Biochemist: A methionine on a strand sits at the heart of this site on a Pasteurellaceae tRNA/rRNA methyltransferase. The binder is a 66-residue minibinder.

Target: MYHVVDNDELSLVSGTEHHGGICMLVKRQRPFTLQGYLDIPREEDCLVLLDSVNNAQNIGGVLRTCAFYGVKNVVTNNADKLYSAAAMRVAEGGAEYIRLLECLEIESALQQLRQRGYQVVHIAQGKEGIALNSLQLNKKVAFLFSEADTLDLYEKQDVNVRLSLSNPLKNGLNIAVNSGILLAKWYFSK

Starting binder: GPLEEYDEHVELDGIPTTVTVSIYEDEIAIVVREDDGALYTELSPDILAYLSRFKPLGEYEIYVLR

Modelled complex:
Amino acid sequence: MYHVVDNDELSLVSGTEHHGGICMLVKRQRPFTLQGYLDIPREEDCLVLLDSVNNAQNIGGVLRTCAFYGVKNVVTNNADKLYSAAAMRVAEGGAEYIRLLECLEIESALQQLRQRGYQVVHIAQGKEGIALNSLQLNKKVAFLFSEADTLDLYEKQDVNVRLSLSNPLKNGLNIAVNSGILLAKWYFSK
Amino acid sequence: GPLEEYDEHVELDGIPTTVTVSIYEDEIAIVVREDDGALYTELSPDILAYLSRFKPLGEYEIYVLR
């Protein structure tokens, strides 16, 4: 169904005076969940999933990095932890830029993402995986950041990125620093 | 403001077009604008086909400038 309206009504309905003459409004009955998010059609997207990240400084660092690069939606199975850290980190003028999408299990969330055409990207342990300078990102990408090994979550179609270098540092870089590296790769590869 | 907002850049009716999708708690607004600032005043088949991607999300209404 459609309605022919004047400029004032179209501005009110669309919420902007900078409408292009056509606005579609869709009324949603479902809560805003990961499934609800994924049902909205997107040609390009970048999501971050946080698995087993419980340290507030690491959570805050990753969330701030997401806000910096314009990644607005973060998937977690532990929203209570992330909400506390998110409030502390994003209150600095960006408080509304990060939405936490709750899921029950990260494995199930990854399957939903794969089914919707998202390239799932893991950070490799050790020397395995694709070198960062050879990584090619799809239009729809989901980065999995974890303080734990994600091998049990890996599927053959996924991408495993090596960030380790030949040096004496055995523990690598902090997870928030790694998120900066990968989100920069995504942002500047667009 | 919206919970999320994104642009998609498409060509509709041979015209470079920006479609802005604004997501609110209970609704989604999809605004269709020509990149050169001209106003659409008709629901062409191209525009209707593009908007149909959003129809499965729920009950909808479409508004067109007179």

How do they meet?

Structural biologist: That residue is the target's Met24, surrounded by binder Ile30, Leu51, Phe54, Tyr60 and Ile62. The binder's third and fourth strands form backbone hydrogen bonds with the strand carrying it. The structures and all effects on binding are computed, so they are plausible estimates rather than measurements.

Biochemist: With the starting binder as the reference, what does Ile30Tyr/Tyr40Arg/Arg53Ser do?

Structural biologist: Predicted stability is about unchanged. On the third strand, Tyr30 keeps target Met24 and reaches Val26, while loop residue Arg40 lies against target Ile22 as the tyrosine did. Helix residue Ser53 loses target Pro41, and the first strand loses its hold on target Arg42. Gains and losses may cancel.

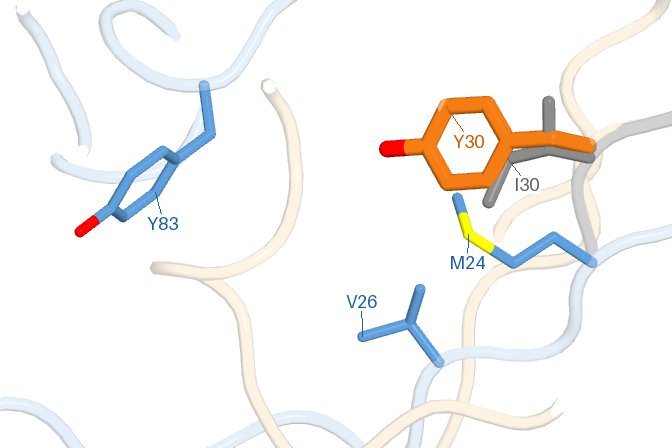
Ile30Tyr near Met24 and Val26, with the old side chain gray, the new one orange and target residues blue. Here and below, any dashes link polar atoms that lie close in one sampled model; a bond that most other predictions lack is treated as absent in the text.

Biochemist: And Glu27Tyr/Val32Ile/Leu39Phe?

Structural biologist: The complex is predicted to be about as stable as before. Tyr27 meets target Leu25, Ile32 adds a backbone bond to target Gly20, and Phe39 reaches target His19. These extra contacts bring no evident gain.

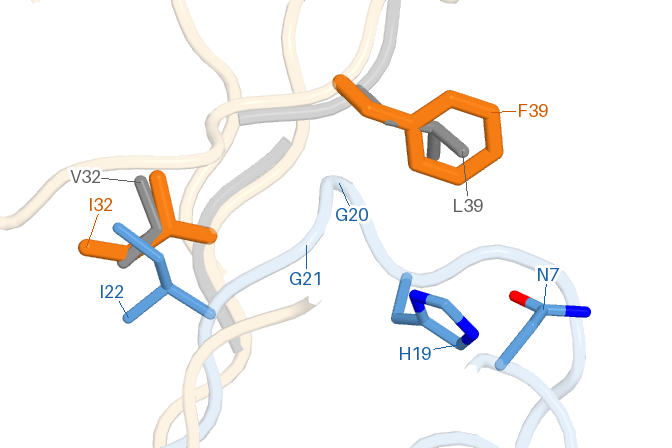
Val32Ile and Leu39Phe near target His19, Gly20 and Ile22.

Biochemist: What about the strand mutations Ala29Ser/Val31Asn/Val64Gly?

Structural biologist: They make little predicted difference. Ser29 only grazes the target, as alanine did, Asn31 gives up target His19, and Gly64 loses target Tyr2. Its backbone bonds to target His3 and Val5 survive, which may explain the tolerance.

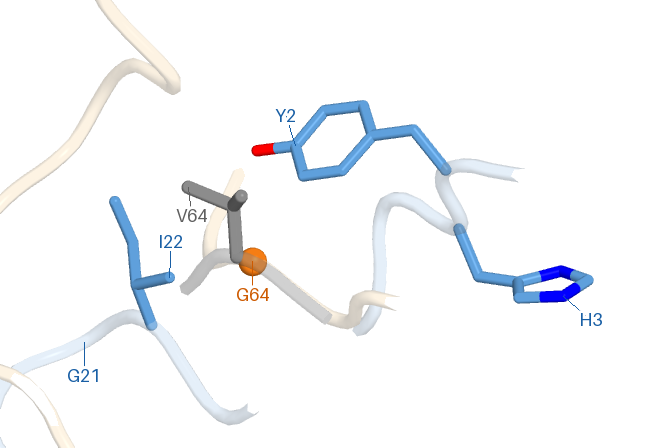
Val64Gly beside target Tyr2 and His3.

Biochemist: Next is Ile28His/Arg53Phe.

Structural biologist: That pair is predicted to destabilize the complex, and no reliable binding arrangement emerges. In the reference, Ile28 on the third strand rests against target Arg28 and Ile40, and Arg53 against target Pro41. A ring may fit poorly at either position.

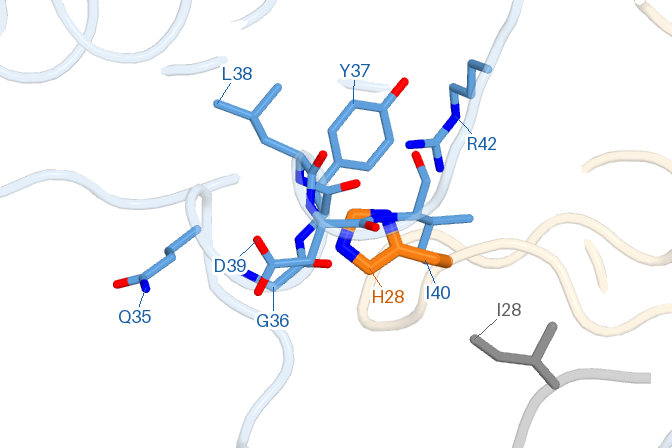
Ile28His laid onto the reference pose, near target Asp39 and Ile40.

Biochemist: How does Leu3Gln/Glu4Trp/Gly58Val fare?

Structural biologist: Destabilization is predicted, with the binder's placement uncertain. On the first strand, tryptophan cannot make Glu4's salt bridges to target Arg42 and Arg99, and valine may strain the loop at Gly58. Leu3 bonded to target Arg99 through its backbone, which glutamine could also do.

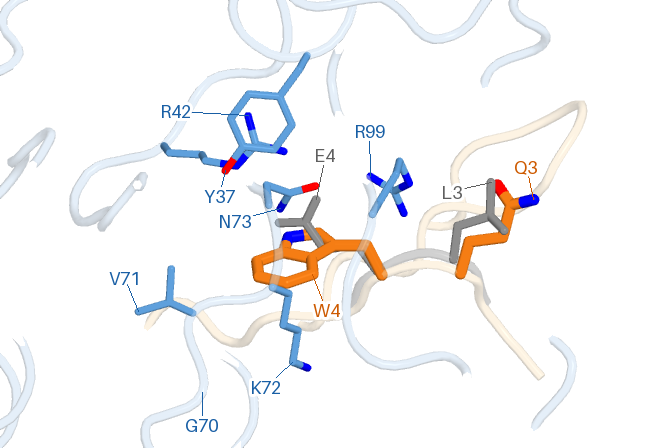
Glu4Trp and Leu3Gln laid onto the reference pose, near target Arg42 and Arg99.

Biochemist: And Val32Ile/Leu39Glu?

Structural biologist: Predicted stability holds steady. Ile32 again adds the backbone bond to target Gly20, and Glu39 rests on that glycine as leucine did. This loop position seems to accept a charge.

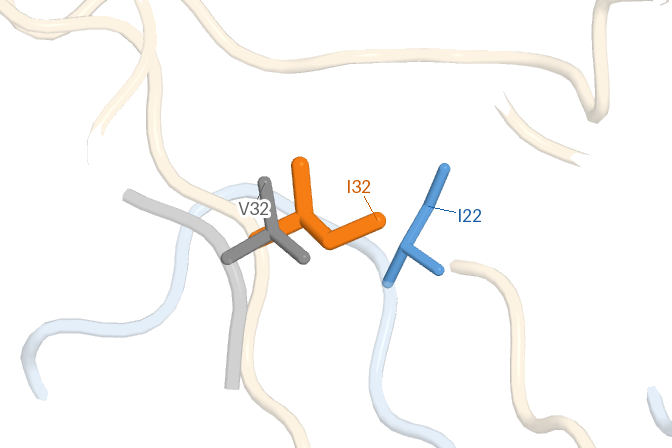
Val32Ile against target Ile22.

Biochemist: What happens with Tyr40Ser/Tyr60Leu?

Structural biologist: This step is predicted to destabilize the complex, leaving no trustworthy pose. Tyr40 covered target Ile22, and Tyr60 on the fourth strand covered target Met24 and Val26. Smaller side chains probably bury less of that hydrophobic surface.

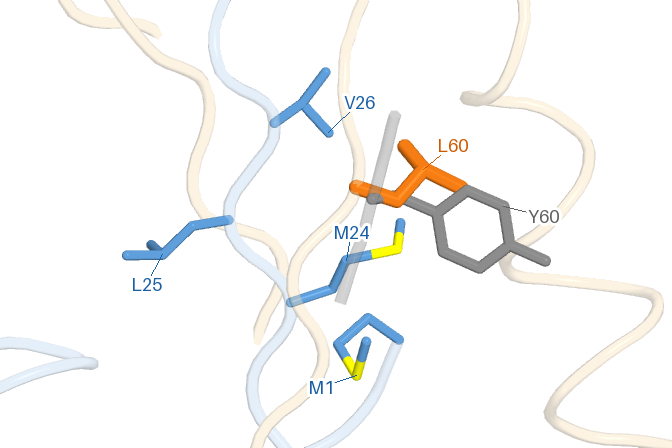
Tyr60Leu near target Met24 and Val26.

Biochemist: And Leu3Asp/Arg53Glu?

Structural biologist: The prediction hardly moves. Asp3 loses the backbone bond to target Arg99 and Glu53 leaves target Pro41, so neither contact looks essential.

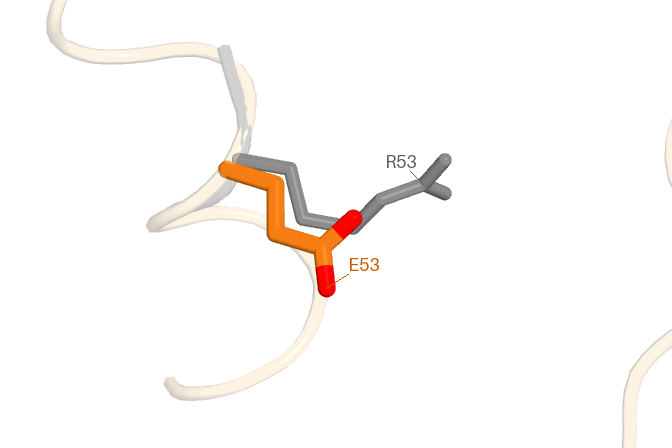
Arg53Glu, with no target residue close enough to draw.

Biochemist: What comes of Glu4Asp/Leu39Ile/Tyr40Arg?

Structural biologist: The trio is predicted to stabilize the complex and becomes the reference. Ile39 and Arg40 keep their predecessors' contacts with target Gly20 and Ile22. The shorter Asp4 loses the salt bridges and merely brushes target Ser84. These contacts do not explain the gain.

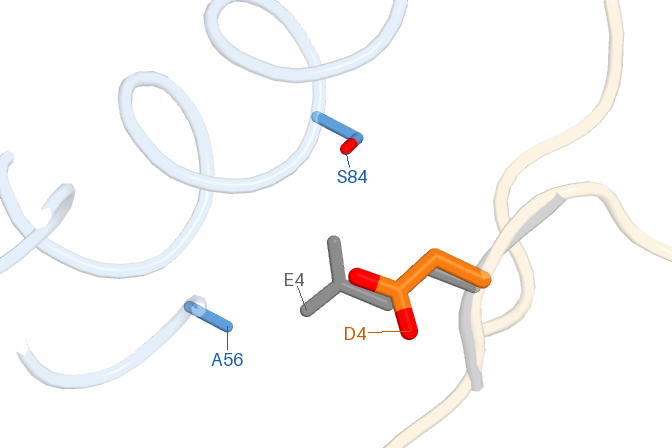
Glu4Asp near target Ala56 and Ser84.

Biochemist: From there, Asp4His/Ile23Thr?

Structural biologist: No real change is predicted. His4 settles against target Ser84, while on the second strand, position 23 trades target Met88 for Arg28. This edge of the interface appears adaptable.

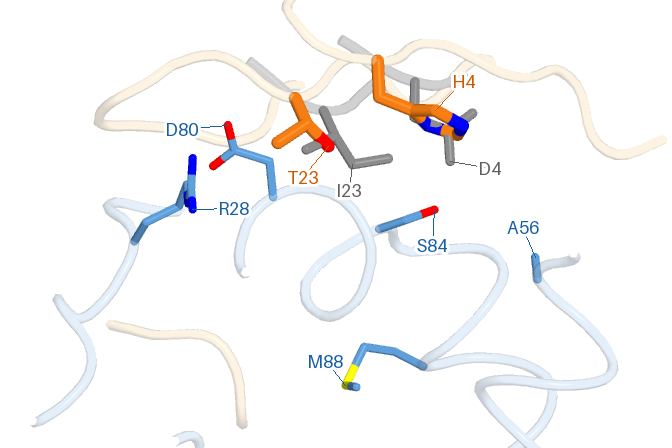
Ile23Thr and Asp4His near target Arg28, Ser84 and Met88.

Biochemist: And Glu27Asp/Val32Tyr/Ile39Ser?

Structural biologist: Together they are predicted to destabilize the complex, and the pose becomes doubtful. Glu27 lay against target Leu25 and Ile39 against Gly20, and both replacements are shorter. Tyrosine may also be too bulky where valine or isoleucine fits against target Ile22.

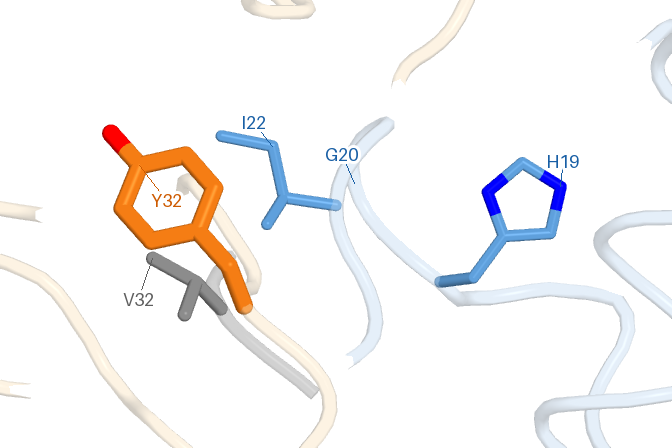
Val32Tyr laid onto the reference pose, near target His19, Gly20 and Ile22.

Biochemist: What about Ile28Arg/Leu51Ile/Leu65Ala?

Structural biologist: A less stable complex is predicted. Ile51 still touches target Met24, but the new arginine loses isoleucine's packing against target Arg28, perhaps through charge repulsion. On the fourth strand, Ala65 is too short to reach target Asp6, Asn7 and Leu10 as leucine did.

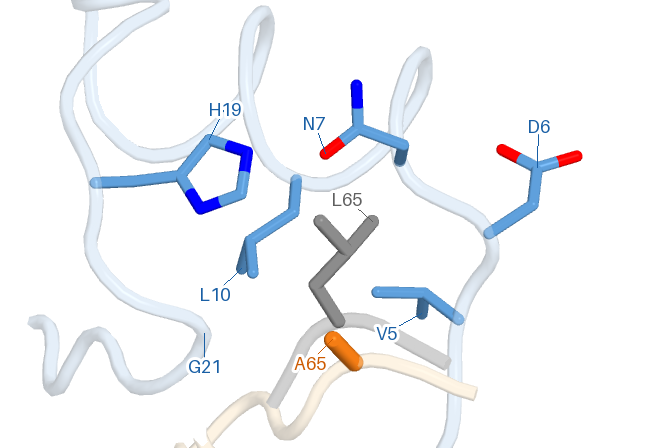
Leu65Ala near target Asp6, Asn7, Leu10 and Gly21.

Biochemist: And Arg53Asn/Tyr63Asn?

Structural biologist: These are predicted to destabilize the complex. Position 53 is marginal before and after. The Tyr63 ring, however, spanned target His3, Val5, Val13 and Leu25, and asparagine retains only Val5 and the backbone bond to target Cys23. Uncovering that largely hydrophobic patch is the likelier cause.

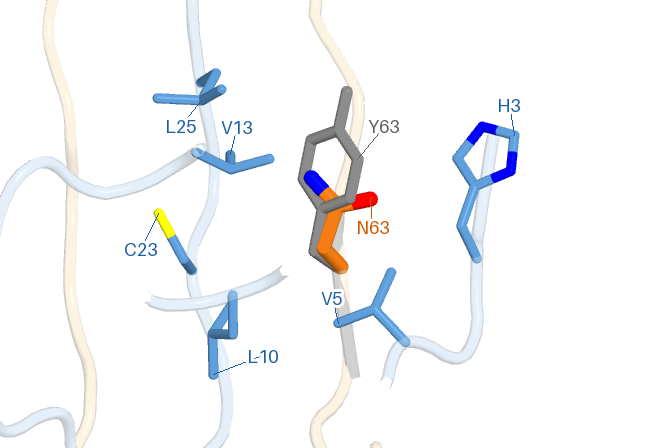
Tyr63Asn among target His3, Val5, Val13 and Leu25.

Biochemist: How about Phe54Lys/Gly58Ser/Glu59Val?

Structural biologist: Predicted stability falls. In the loop, Ser58 gains a hydrogen bond to the backbone of target Lys27, and Val59 keeps its own. On the helix, though, Lys54 hardly reaches target Met24, where phenylalanine packed. The new bond may not repay that lost hydrophobic cover.

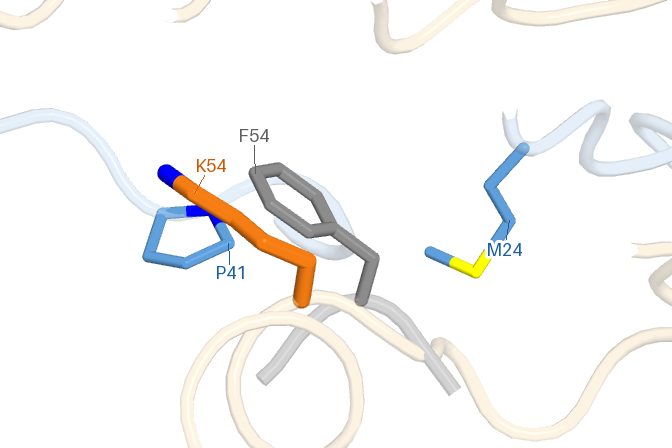
Phe54Lys near target Met24 and Pro41.

Biochemist: What does Ile28Ser/Arg40Tyr give?

Structural biologist: It is predicted to stabilize the complex greatly, and becomes the reference. Ser28 keeps the backbone pairing with target Val26, and its hydroxyl can accept a hydrogen bond from target Arg28, where isoleucine only packed. The restored Tyr40 makes the same contacts as arginine, though a ring may cover target Ile22 better. Either mutation could contribute.

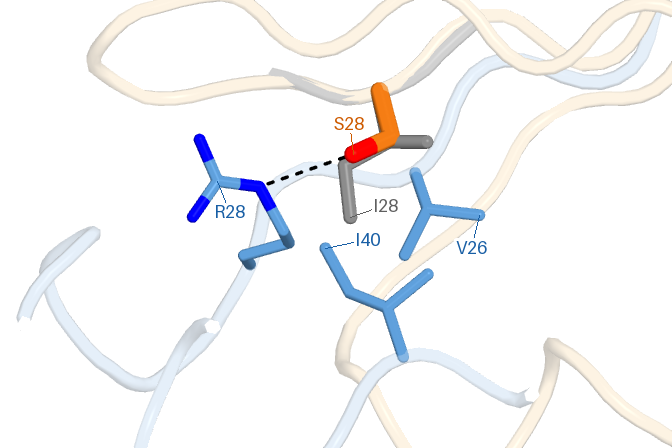
Ile28Ser near target Val26, Arg28 and Ile40.

Biochemist: And Asp26Pro/Glu34Lys?

Structural biologist: This pair is predicted to stabilize the complex further, so the reference moves again. Pro26 preserves the backbone bond to target Arg28 and may stiffen its loop. Next door, binder Glu25 exchanges a backbone bond to that arginine for a salt bridge and meets target Pro31, while binder Glu5 gains a backbone bond to target Lys72. Position 34 has no lasting contact before or after.

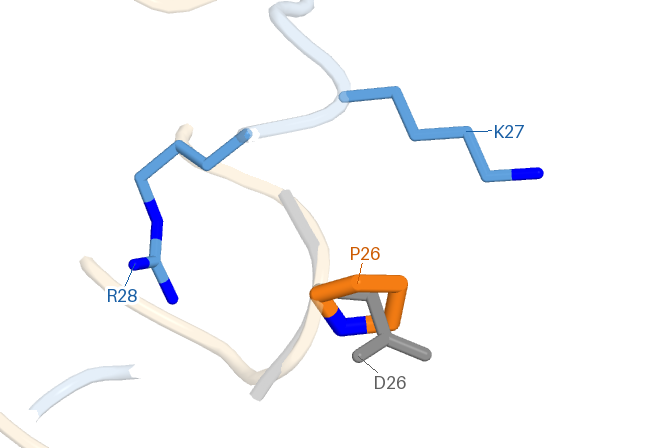
Asp26Pro beside target Lys27 and Arg28.

Biochemist: What about Glu5Gly/Glu59Asp/Arg66Ser?

Structural biologist: Strong destabilization is predicted. Gly5 loses the bond to target Lys72, possibly because glycine loosens the first strand. Terminal Ser66 adds a bond to the backbone of target Val5 but gives up arginine's packing on target Val4. Asp59 stays paired with target Lys27, while binder Glu25 slips off target Pro31.

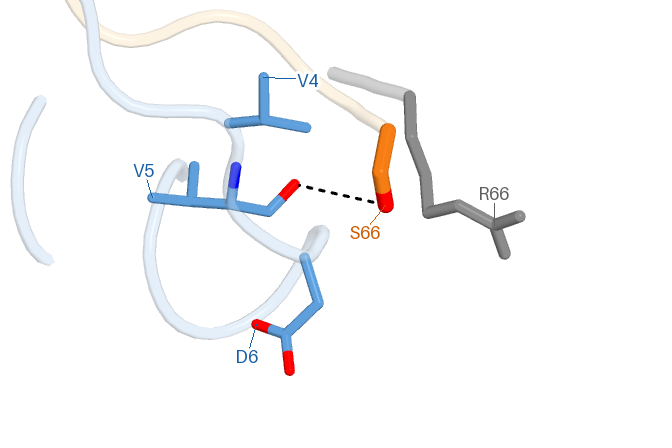
Arg66Ser near target Val4, Val5 and Asp6.

Biochemist: And Ile30Met/Leu51Val/Tyr60Trp?

Structural biologist: They are predicted to destabilize the complex sharply, with no dependable pose. All the original side chains touch target Met24. The replacements are still hydrophobic, which suggests that shape matters here too.

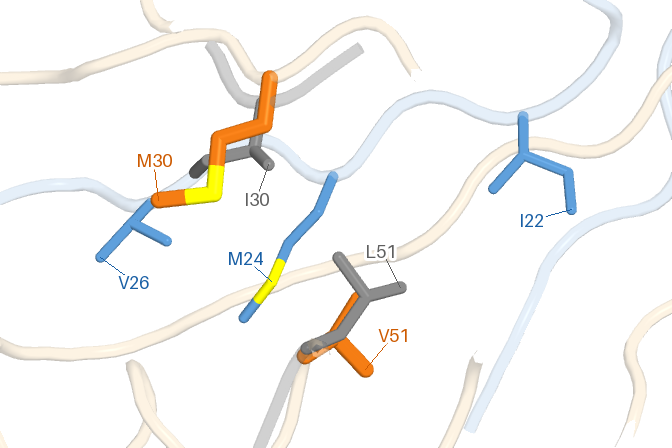
Ile30Met and Leu51Val laid onto the reference pose, near target Ile22, Met24 and Val26.

Biochemist: Which design comes out best overall?

Structural biologist: The one carrying Glu4Asp/Asp26Pro/Ile28Ser/Glu34Lys/Leu39Ile, predicted to form a far more stable complex than the start, with a confidently modelled interface. In it, Asp4 forms salt bridges with target Arg42 and Lys72.

Final binder: GPLDEYDEHVELDGIPTTVTVSIYEPESAIVVRKDDGAIYTELSPDILAYLSRFKPLGEYEIYVLR

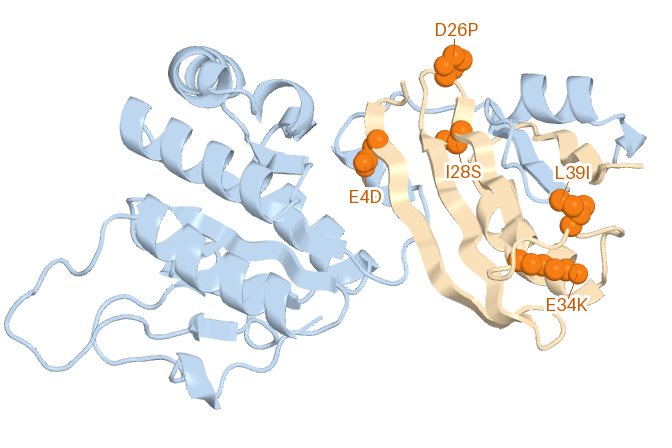
The final complex, with the target pale blue, the binder pale orange and side chains that differ from the start as orange spheres.

Biochemist: So what does this target want from a binder?

Structural biologist: The predictions favor backbone pairing along target Gly20 to Arg28 and with His3 and Val5, backed by well-fitted hydrophobic side chains. That means binder Ile30, Leu51, Phe54, Tyr60 and Ile62 around target Met24, and valine or isoleucine at 32 with Tyr40 over target Ile22. Binder Tyr63 and Leu65 cover the patch around target Val5 and Leu10, and Arg66 lies along target Val4. Near target Arg28, they favor a small hydrogen-bonding residue at binder position 28, with Pro26 and an acidic Glu25.

Binder positions 3, 39 and 53 look more forgiving. The predictions discourage shrinking Tyr63 or Leu65, putting a charge at 54, bulk at 28 or 32, glycine at 5, or reshaping several neighbors of target Met24 at once. Since the mutations come in groups, each single preference remains an inference.